Client: The target is primosomal replication protein N from Gammaproteobacteria: MPPAPFADNCLIIAGQLAGSCEVRTSPAGVTISRFLLEHHSGQLEAGVAREAYCRIPVMACGEGFARTVGRLPQGTPVRVRGFISRANSREGEYRVVVHAAHIDILDSDSSE

The starting nanobody, numbered sequentially, is: DVQLVESGGGLVQAGGSLRVSCAASGRTSSILPMGWFRQAPGKEREFVAAIYWRSGSTYYADSVKGRFTISRDSAKNTVYLQMNSLKPEDTAVYYCAAAGLFGGPNYRRLSNYAYWGQGTQVTVSS

A model of the two together, with the target as the first chain:
């Protein structure tokens, strides 16, 4: 049987940095960049236009991300693709974080 | 559709303050961000500030951070730009703009805004 390339878990979401990006080094020496993505959009749901709004935390592992997003100011528009996982250390919380695989900075007309 | 009418422009001395207003009417439930842009003579129209209606989140151009405040009155469908510590380089026509529900995430881009007011002149004298 061929190996499964990925489990079904893929999120693509665009928005703005709600604050500055934090860059830290984990105990294992991995560079981790963290920010909140603020999302506003109109969505079609059962044929009806509805507003969608959320703030979702994003983490991005690696020095490549730290160089690209680590200095981005609040309000920078971005698109994130990655997977979601539970983002808590407390029982009963249902918060999630996006583990970024790609981050596009949307500063030009062609990036939208 | 959506109509935008600016008011409150005028002449003010450097260091002074001025508030401009933008009243929205029509199908205003289809608006996500509203913003202020400005155009000085001989220059390109540039982003000043934006506000998202539901969240109240605000974003500013670097040149105006700490001096300008964008706000909203949801009951009146009106957005305000409070301009403090005005400088001669703030002299411009100030335009109100609104983006629809399906606009992109770049609130700084003029092409993401479908609706525009006629503008109000702000002149800052030295």
């Amino acid at each position: 049987m061929p190996p499964a390339p990925f489990a079904d878990n893929c999120l693509i979401i665009a928005g703005q940095l709600a604050g500055s990006c934090e860059v830290r080094t984990s105990p294992a020496g991995v560079t981790i960049s963290r920010f909140l993505l603020e999302h506003h959009s109109g969505q079609l749901e059962a044929g009806v236009a509805r507003e969608a709004y959320c703030r979702i935390p994003v983490m991005a592992c690696g020095e490549g991300f730290a160089r690209t997003v680590g200095r981005l100011p609040q309000g920078t528009p971005v698109r994130v693709r990655g997977f979601i996982s539970r983002a808590n250390s407390r029982e009963g919380e249902y918060r999630v974080v996006v583990h970024a695989a790609h981050i596009d900075i949307l500063d030009s007309d062609s990036s939208e | 559709d959506v109509q935008l009418v600016e008011s409150g422009g005028g002449l003010v001395q450097a260091g002074g303050s001025l508030r401009v207003s933008c009243a929205a009417s029509g199908r205003t439930s289809s608006i996500l961000p509203m913003g202020w842009f400005r155009q000085a003579p001989g220059k390109e129209r540039e982003f000043v500030a934006a506000i998202y209606w539901r969240s109240g989140s605000t974003y500013y151009a670097d040149s105006v951070k700490g001096r300008f405040t964008i706000s909203r009155d949801s009951a009146k469908n009106t957005v305000y730009l409070q301009m403090n510590s005005l400088k001669p380089e703030d002299t411009a026509v100030y335009y109100c703009a609104a983006a629809g529900l399906f606009g992109g995430p770049n609130y700084r881009r003029l092409s993401n805004y479908a609706y525009w007011g006629q503008g109000t002149q702000v002149t800052v004298s030295s």

Consultant: Every structure and binding outcome here is computed rather than measured.

Client: The first candidate is R54->S, in the binder's CDR2, where arginine rests against target E51. Does it favour binding or disfavour it?

Consultant: Neither, the predictions suggest, so the starting design remains the incumbent. Serine hydrogen-bonds to target E51, which may offset the lost packing.

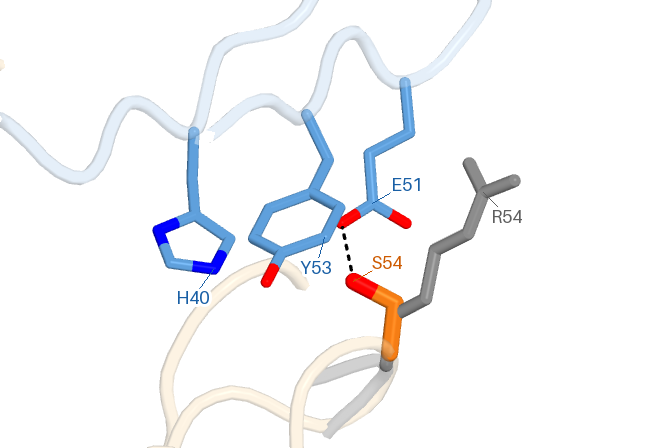
R54->S, with the old side chain gray, the new one orange, and target H40, E51 and Y53 blue. The close-ups each come from a single predicted structure, whose polar contacts are dashed; the discussion ignores those that don't recur across predictions.

Client: Binder G103, in CDR3, has no steady target contact. Is G103->A better, worse, or the same as the incumbent?

Consultant: Better, as predicted, and it becomes the incumbent. Alanine makes no lasting contact either, so contacts don't explain the gain. It may restrain the loop, being less flexible than glycine.

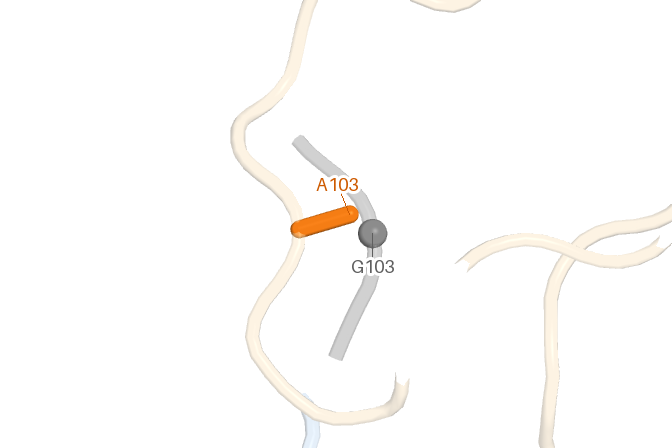
G103->A, with no target residue near enough to draw.

Client: Binder Y59, in CDR2, lies against target Q16 and G75 and hydrogen-bonds to E38. Would dropping Y59->L mean missing a better binder?

Consultant: No, drop it; predicted binding declines sharply. No reliable bound arrangement emerges, perhaps because leucine supplies neither the flat ring nor the hydroxyl.

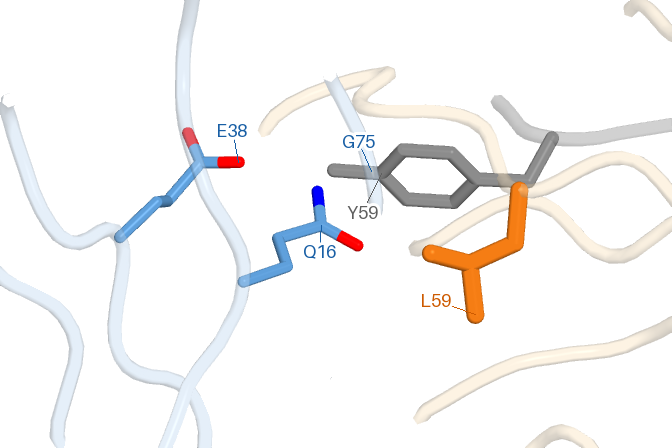
Y59->L beside target Q16, E38 and G75.

Client: Binder S55, in CDR2, hydrogen-bonds to target H40 and touches Y53. Does S55->E favour binding or disfavour it?

Consultant: It strongly disfavours predicted binding. The nanobody cannot be placed with confidence. Glutamate may be too long, and nearby target E38 could repel it.

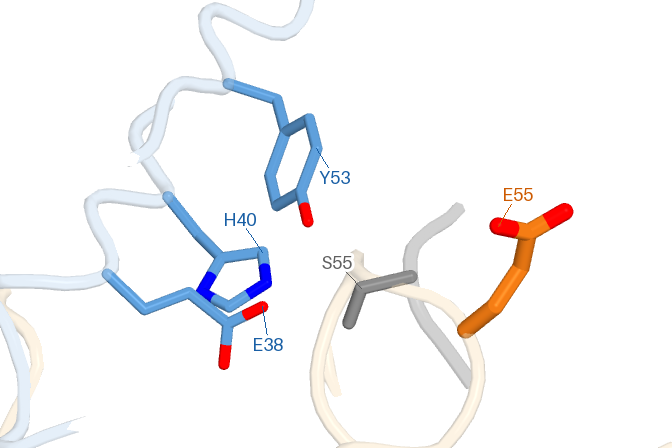
S55->E laid onto the earlier design's pose, with target E38, H40 and Y53.

Client: Binder Y107, in CDR3, contacts target Q16 and G75 and hydrogen-bonds to the G75 backbone. How does Y107->P compare with the incumbent?

Consultant: Far worse, in the predictions. Proline touches target Q16 but loses G75, and binder Y52 loses its bond to Q16. The disruption apparently spreads beyond the mutation.

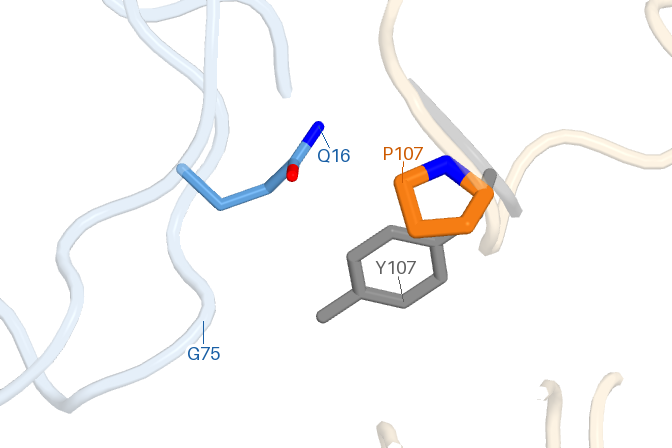
Y107->P beside target Q16 and G75.

Client: I'm tempted to drop S55->H, which replaces the serine touching target H40 and Y53. Would I miss a better binder?

Consultant: No, expected binding falls steeply. Histidine still meets target Y53 but lacks the bond to H40. Its ring is probably too bulky here.

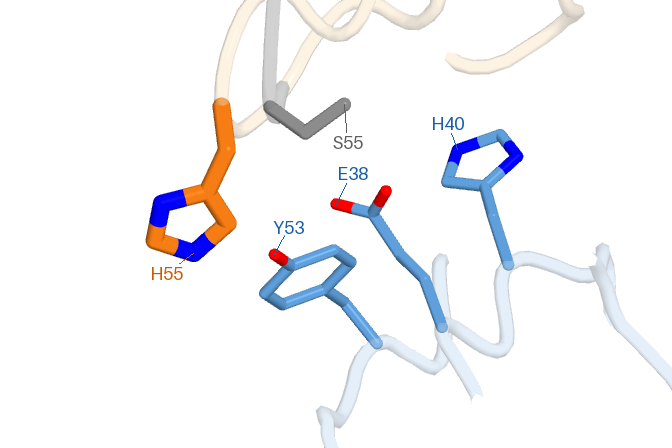
S55->H beside target E38, H40 and Y53.

Client: At that same serine, does S55->P favour binding or disfavour it?

Consultant: It disfavours modelled binding, though less severely. Proline keeps target Y53 and loses the H40 bond, while binder R54 gains a backbone bond to H40 and a salt bridge with target E51. Those may partly compensate for an awkward ring.

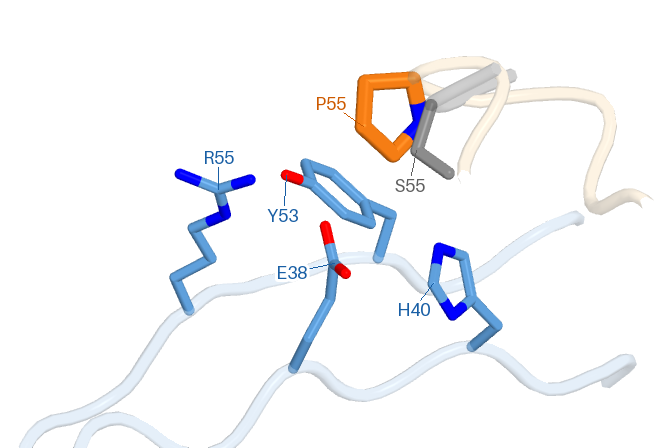
S55->P beside target E38, H40, Y53 and R55.

Client: Binder Y52, in CDR2, sits against target Q16 and H40, hydrogen-bonding to Q16. Is Y52->I better, worse, or the same?

Consultant: Far worse, by prediction. Isoleucine retains only target H40, and binder Y107 loses its hold on target G75. The tyrosine at 52 may help seat CDR3 as well.

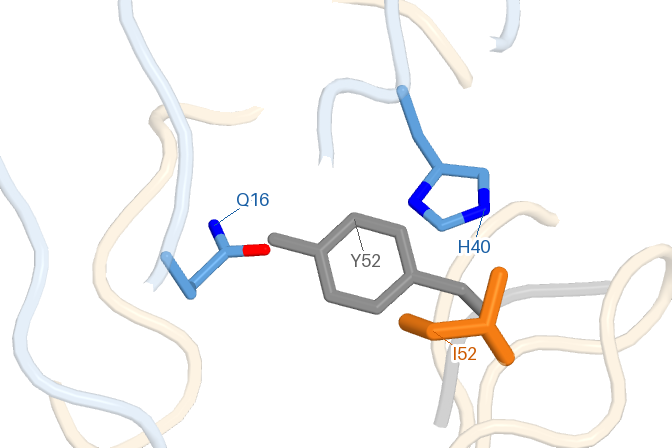
Y52->I beside target Q16 and H40.

Client: Y52->D replaces that same partner of target Q16 and H40. Would skipping it cost me a better binder?

Consultant: No, computed binding is much weaker. No convincing complex forms. Aspartate is probably too short to span those residues, and burying its charge would be costly.

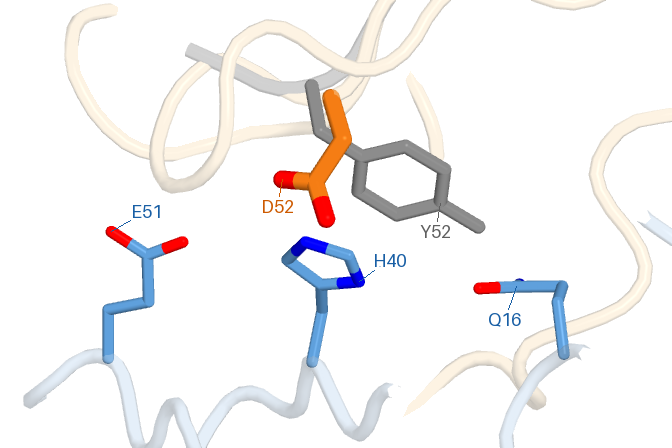
Y52->D laid onto the earlier design's pose, with target Q16, H40 and E51.

Client: Back at the serine contacting target H40 and Y53, does S55->I help binding or hurt it?

Consultant: It is predicted to hurt greatly. The binder's placement becomes uncertain, plausibly because branched isoleucine crowds a tight, polar spot.

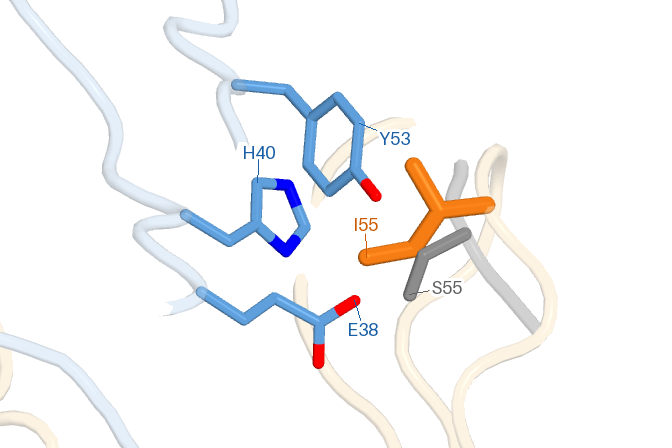
S55->I beside target E38, H40 and Y53.

Client: Binder L101, in CDR3, touches target G42 and A49 and shares a backbone-to-backbone hydrogen bond with G42. Is L101->P better, worse, or the same?

Consultant: Far worse in the predictions, with no dependable pose. Proline lacks a backbone NH and restricts the chain's shape, either of which could break the pairing with target G42.

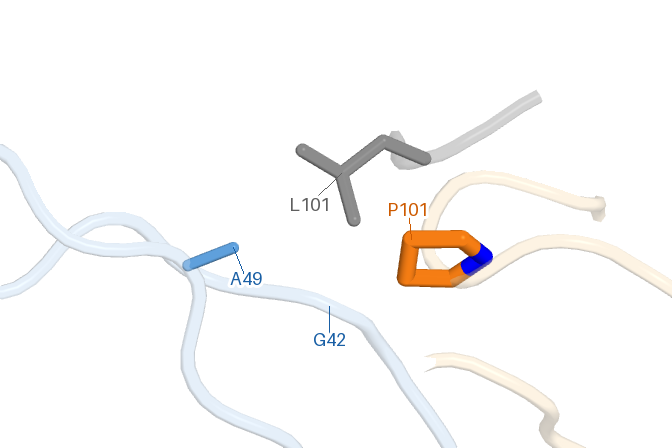
L101->P beside target G42 and A49.

Client: S55->G removes the side chain that meets target H40 and Y53. If I drop it, do I miss a better binder?

Consultant: No, it is expected to bind about the same. Glycine only grazes target Y53, while binder L32 picks up contact with target H40. This suggests smallness matters more at 55 than the hydrogen bond. The incumbent keeps serine.

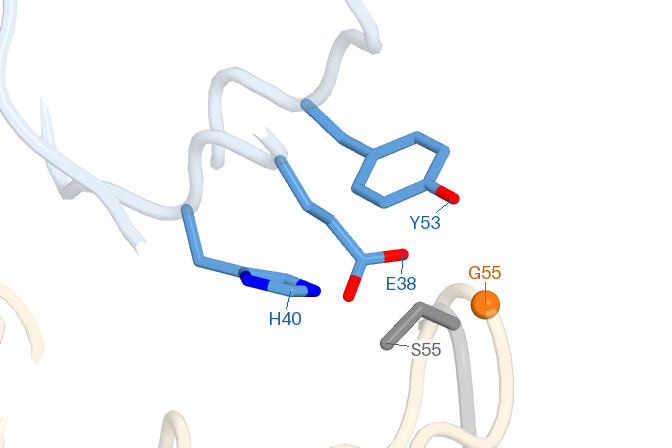
S55->G beside target E38, H40 and Y53.

Client: Y107->F removes the hydroxyl that bonds to the target's G75 backbone. Does that favour binding or disfavour it?

Consultant: It disfavours predicted binding heavily. The ring still lies against target Q16 and G75, but the bond is gone, and binder P105 loses target A14 and L106. Ring packing alone seems insufficient.

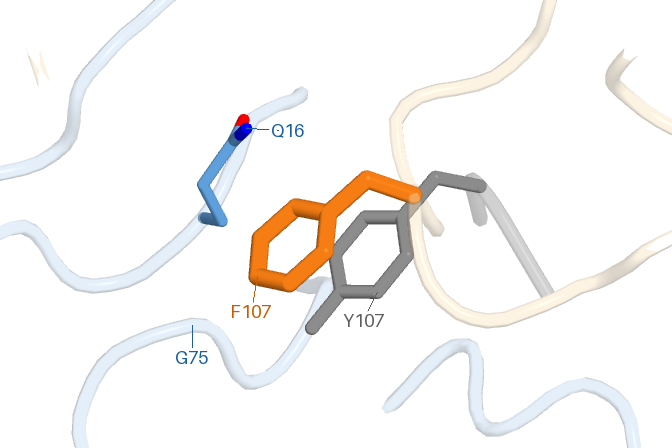
Y107->F beside target Q16 and G75.

Client: And Y107->S, replacing that ring against target Q16 and G75: better, worse, or the same?

Consultant: Worse, as modelled. Serine bonds to target Q16 through both side chain and backbone but loses G75, while binder P105 and N106 let go of target L106. The new bonds probably repay only part of the loss.

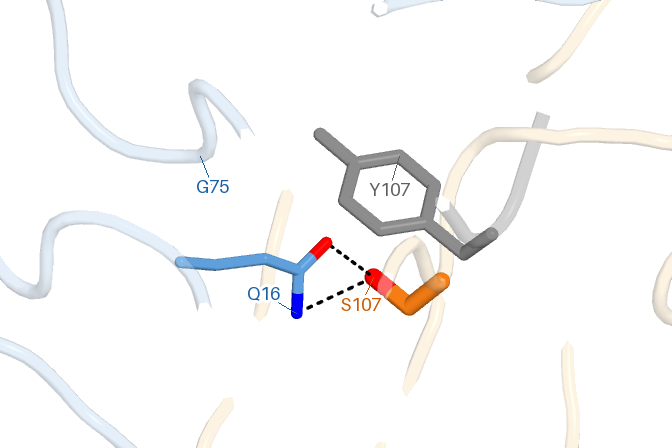
Y107->S beside target Q16 and G75.

Client: Binder R109, in CDR3, leans on target D109 and hydrogen-bonds to its backbone. Would leaving out R109->Y mean missing a better binder?

Consultant: No, predicted binding drops a long way, and no bound position is trustworthy. This acidic end of the target probably suits a flexible, positive side chain better than a neutral ring.

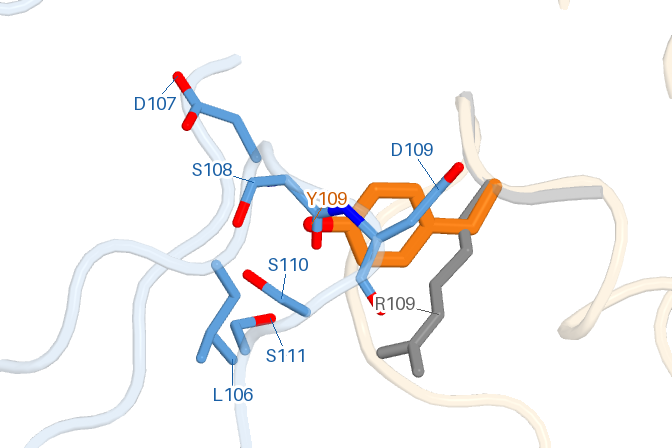
R109->Y laid onto the earlier design's pose, with target L106 through S111.

Client: Does Y52->Q, replacing the tyrosine against target Q16 and H40, favour binding or disfavour it?

Consultant: It strongly disfavours computed binding, leaving the pose unresolved. Glutamine can hydrogen-bond, so polarity alone apparently cannot replace tyrosine's shape and reach.

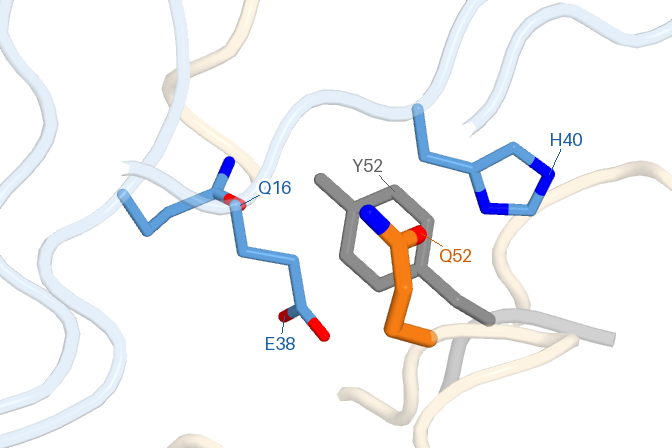
Y52->Q beside target Q16, E38 and H40.

Client: Binder P33, in CDR1, makes no consistent target contact. Is P33->R better, worse, or the same as the incumbent?

Consultant: Better, by prediction, so the new incumbent carries it alongside G103->A. Arginine has no steady contact either. Binder L32 gains target H40, and binder Y59 gains target Q74 and a bond to Q16, although binder L101 and P105 shed some contacts. The benefit may come indirectly, from how the loops settle.

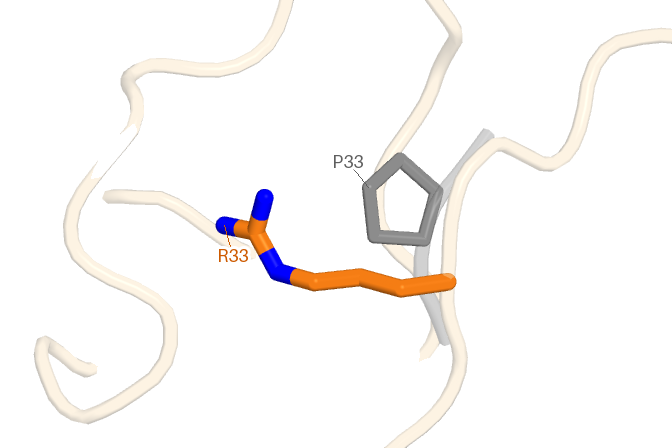
P33->R, with no target residue near enough to draw.

Client: In this incumbent, Y52 still contacts target H40 and bonds to Q16. Would dropping Y52->I here mean missing a better binder?

Consultant: No, expected binding again falls sharply. Isoleucine keeps only target H40, and binder S55 and Y59 lose their bonds to target H40 and Q16 respectively. Tyrosine seems to support the surrounding network.

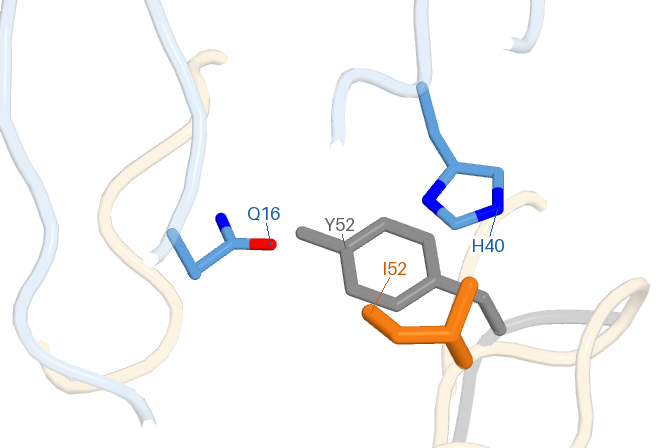
Y52->I beside target Q16 and H40.

Client: Binder Y107 still touches target Q16 and bonds to the G75 backbone. Does Y107->S favour binding or disfavour it on this incumbent?

Consultant: It disfavours predicted binding, this time greatly. Serine bonds to target Q16 but loses G75, and binder Y59 loses its bond to Q16. Serine's hydroxyl presumably cannot reach where tyrosine's does.

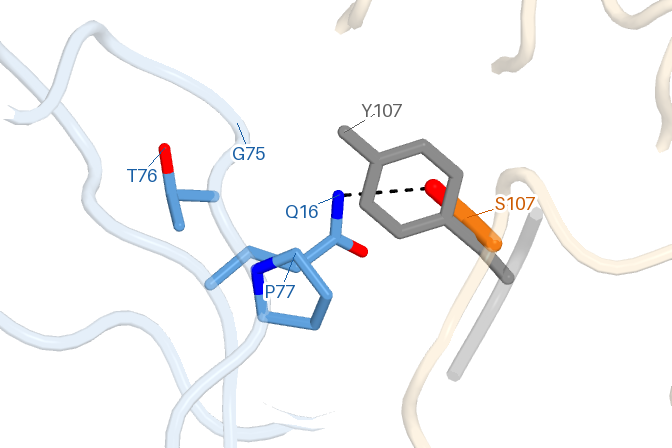
Y107->S beside target Q16, G75, T76 and P77.

Client: Which design is best overall?

Consultant: The one carrying G103->A and P33->R. It is predicted to bind far better than the start, with a confidently modelled interface: DVQLVESGGGLVQAGGSLRVSCAASGRTSSILRMGWFRQAPGKEREFVAAIYWRSGSTYYADSVKGRFTISRDSAKNTVYLQMNSLKPEDTAVYYCAAAGLFAGPNYRRLSNYAYWGQGTQVTVSS

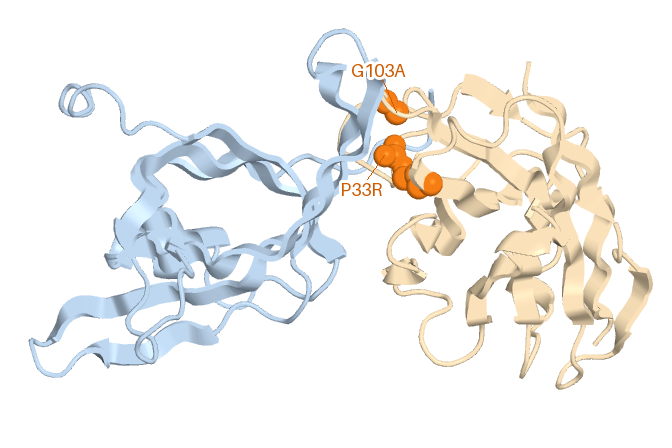
The final complex, with the target pale blue, the binder pale orange, and side chains differing from the start as orange spheres.

Client: What does this target want from a binder?

Consultant: The predictions favour three binder tyrosines gathered around target Q16, each offering a ring and a hydroxyl. Y52 bonds to target Q16, Y59 to target Q16 and E38, and Y107 to the target's G75 backbone. They also favour a small residue at binder 55, serine or glycine, a backbone at 101 that can pair with target G42, and arginine at 109, which ends up in a salt bridge with target E112. Binder 54 tolerates serine.

Both predicted gains, alanine at binder 103 and arginine at 33, come from loop positions without steady target contact, so such positions merit exploring. The changes to avoid, by these predictions, are replacing those three tyrosines, enlarging 55, and putting proline at 101 or tyrosine at 109.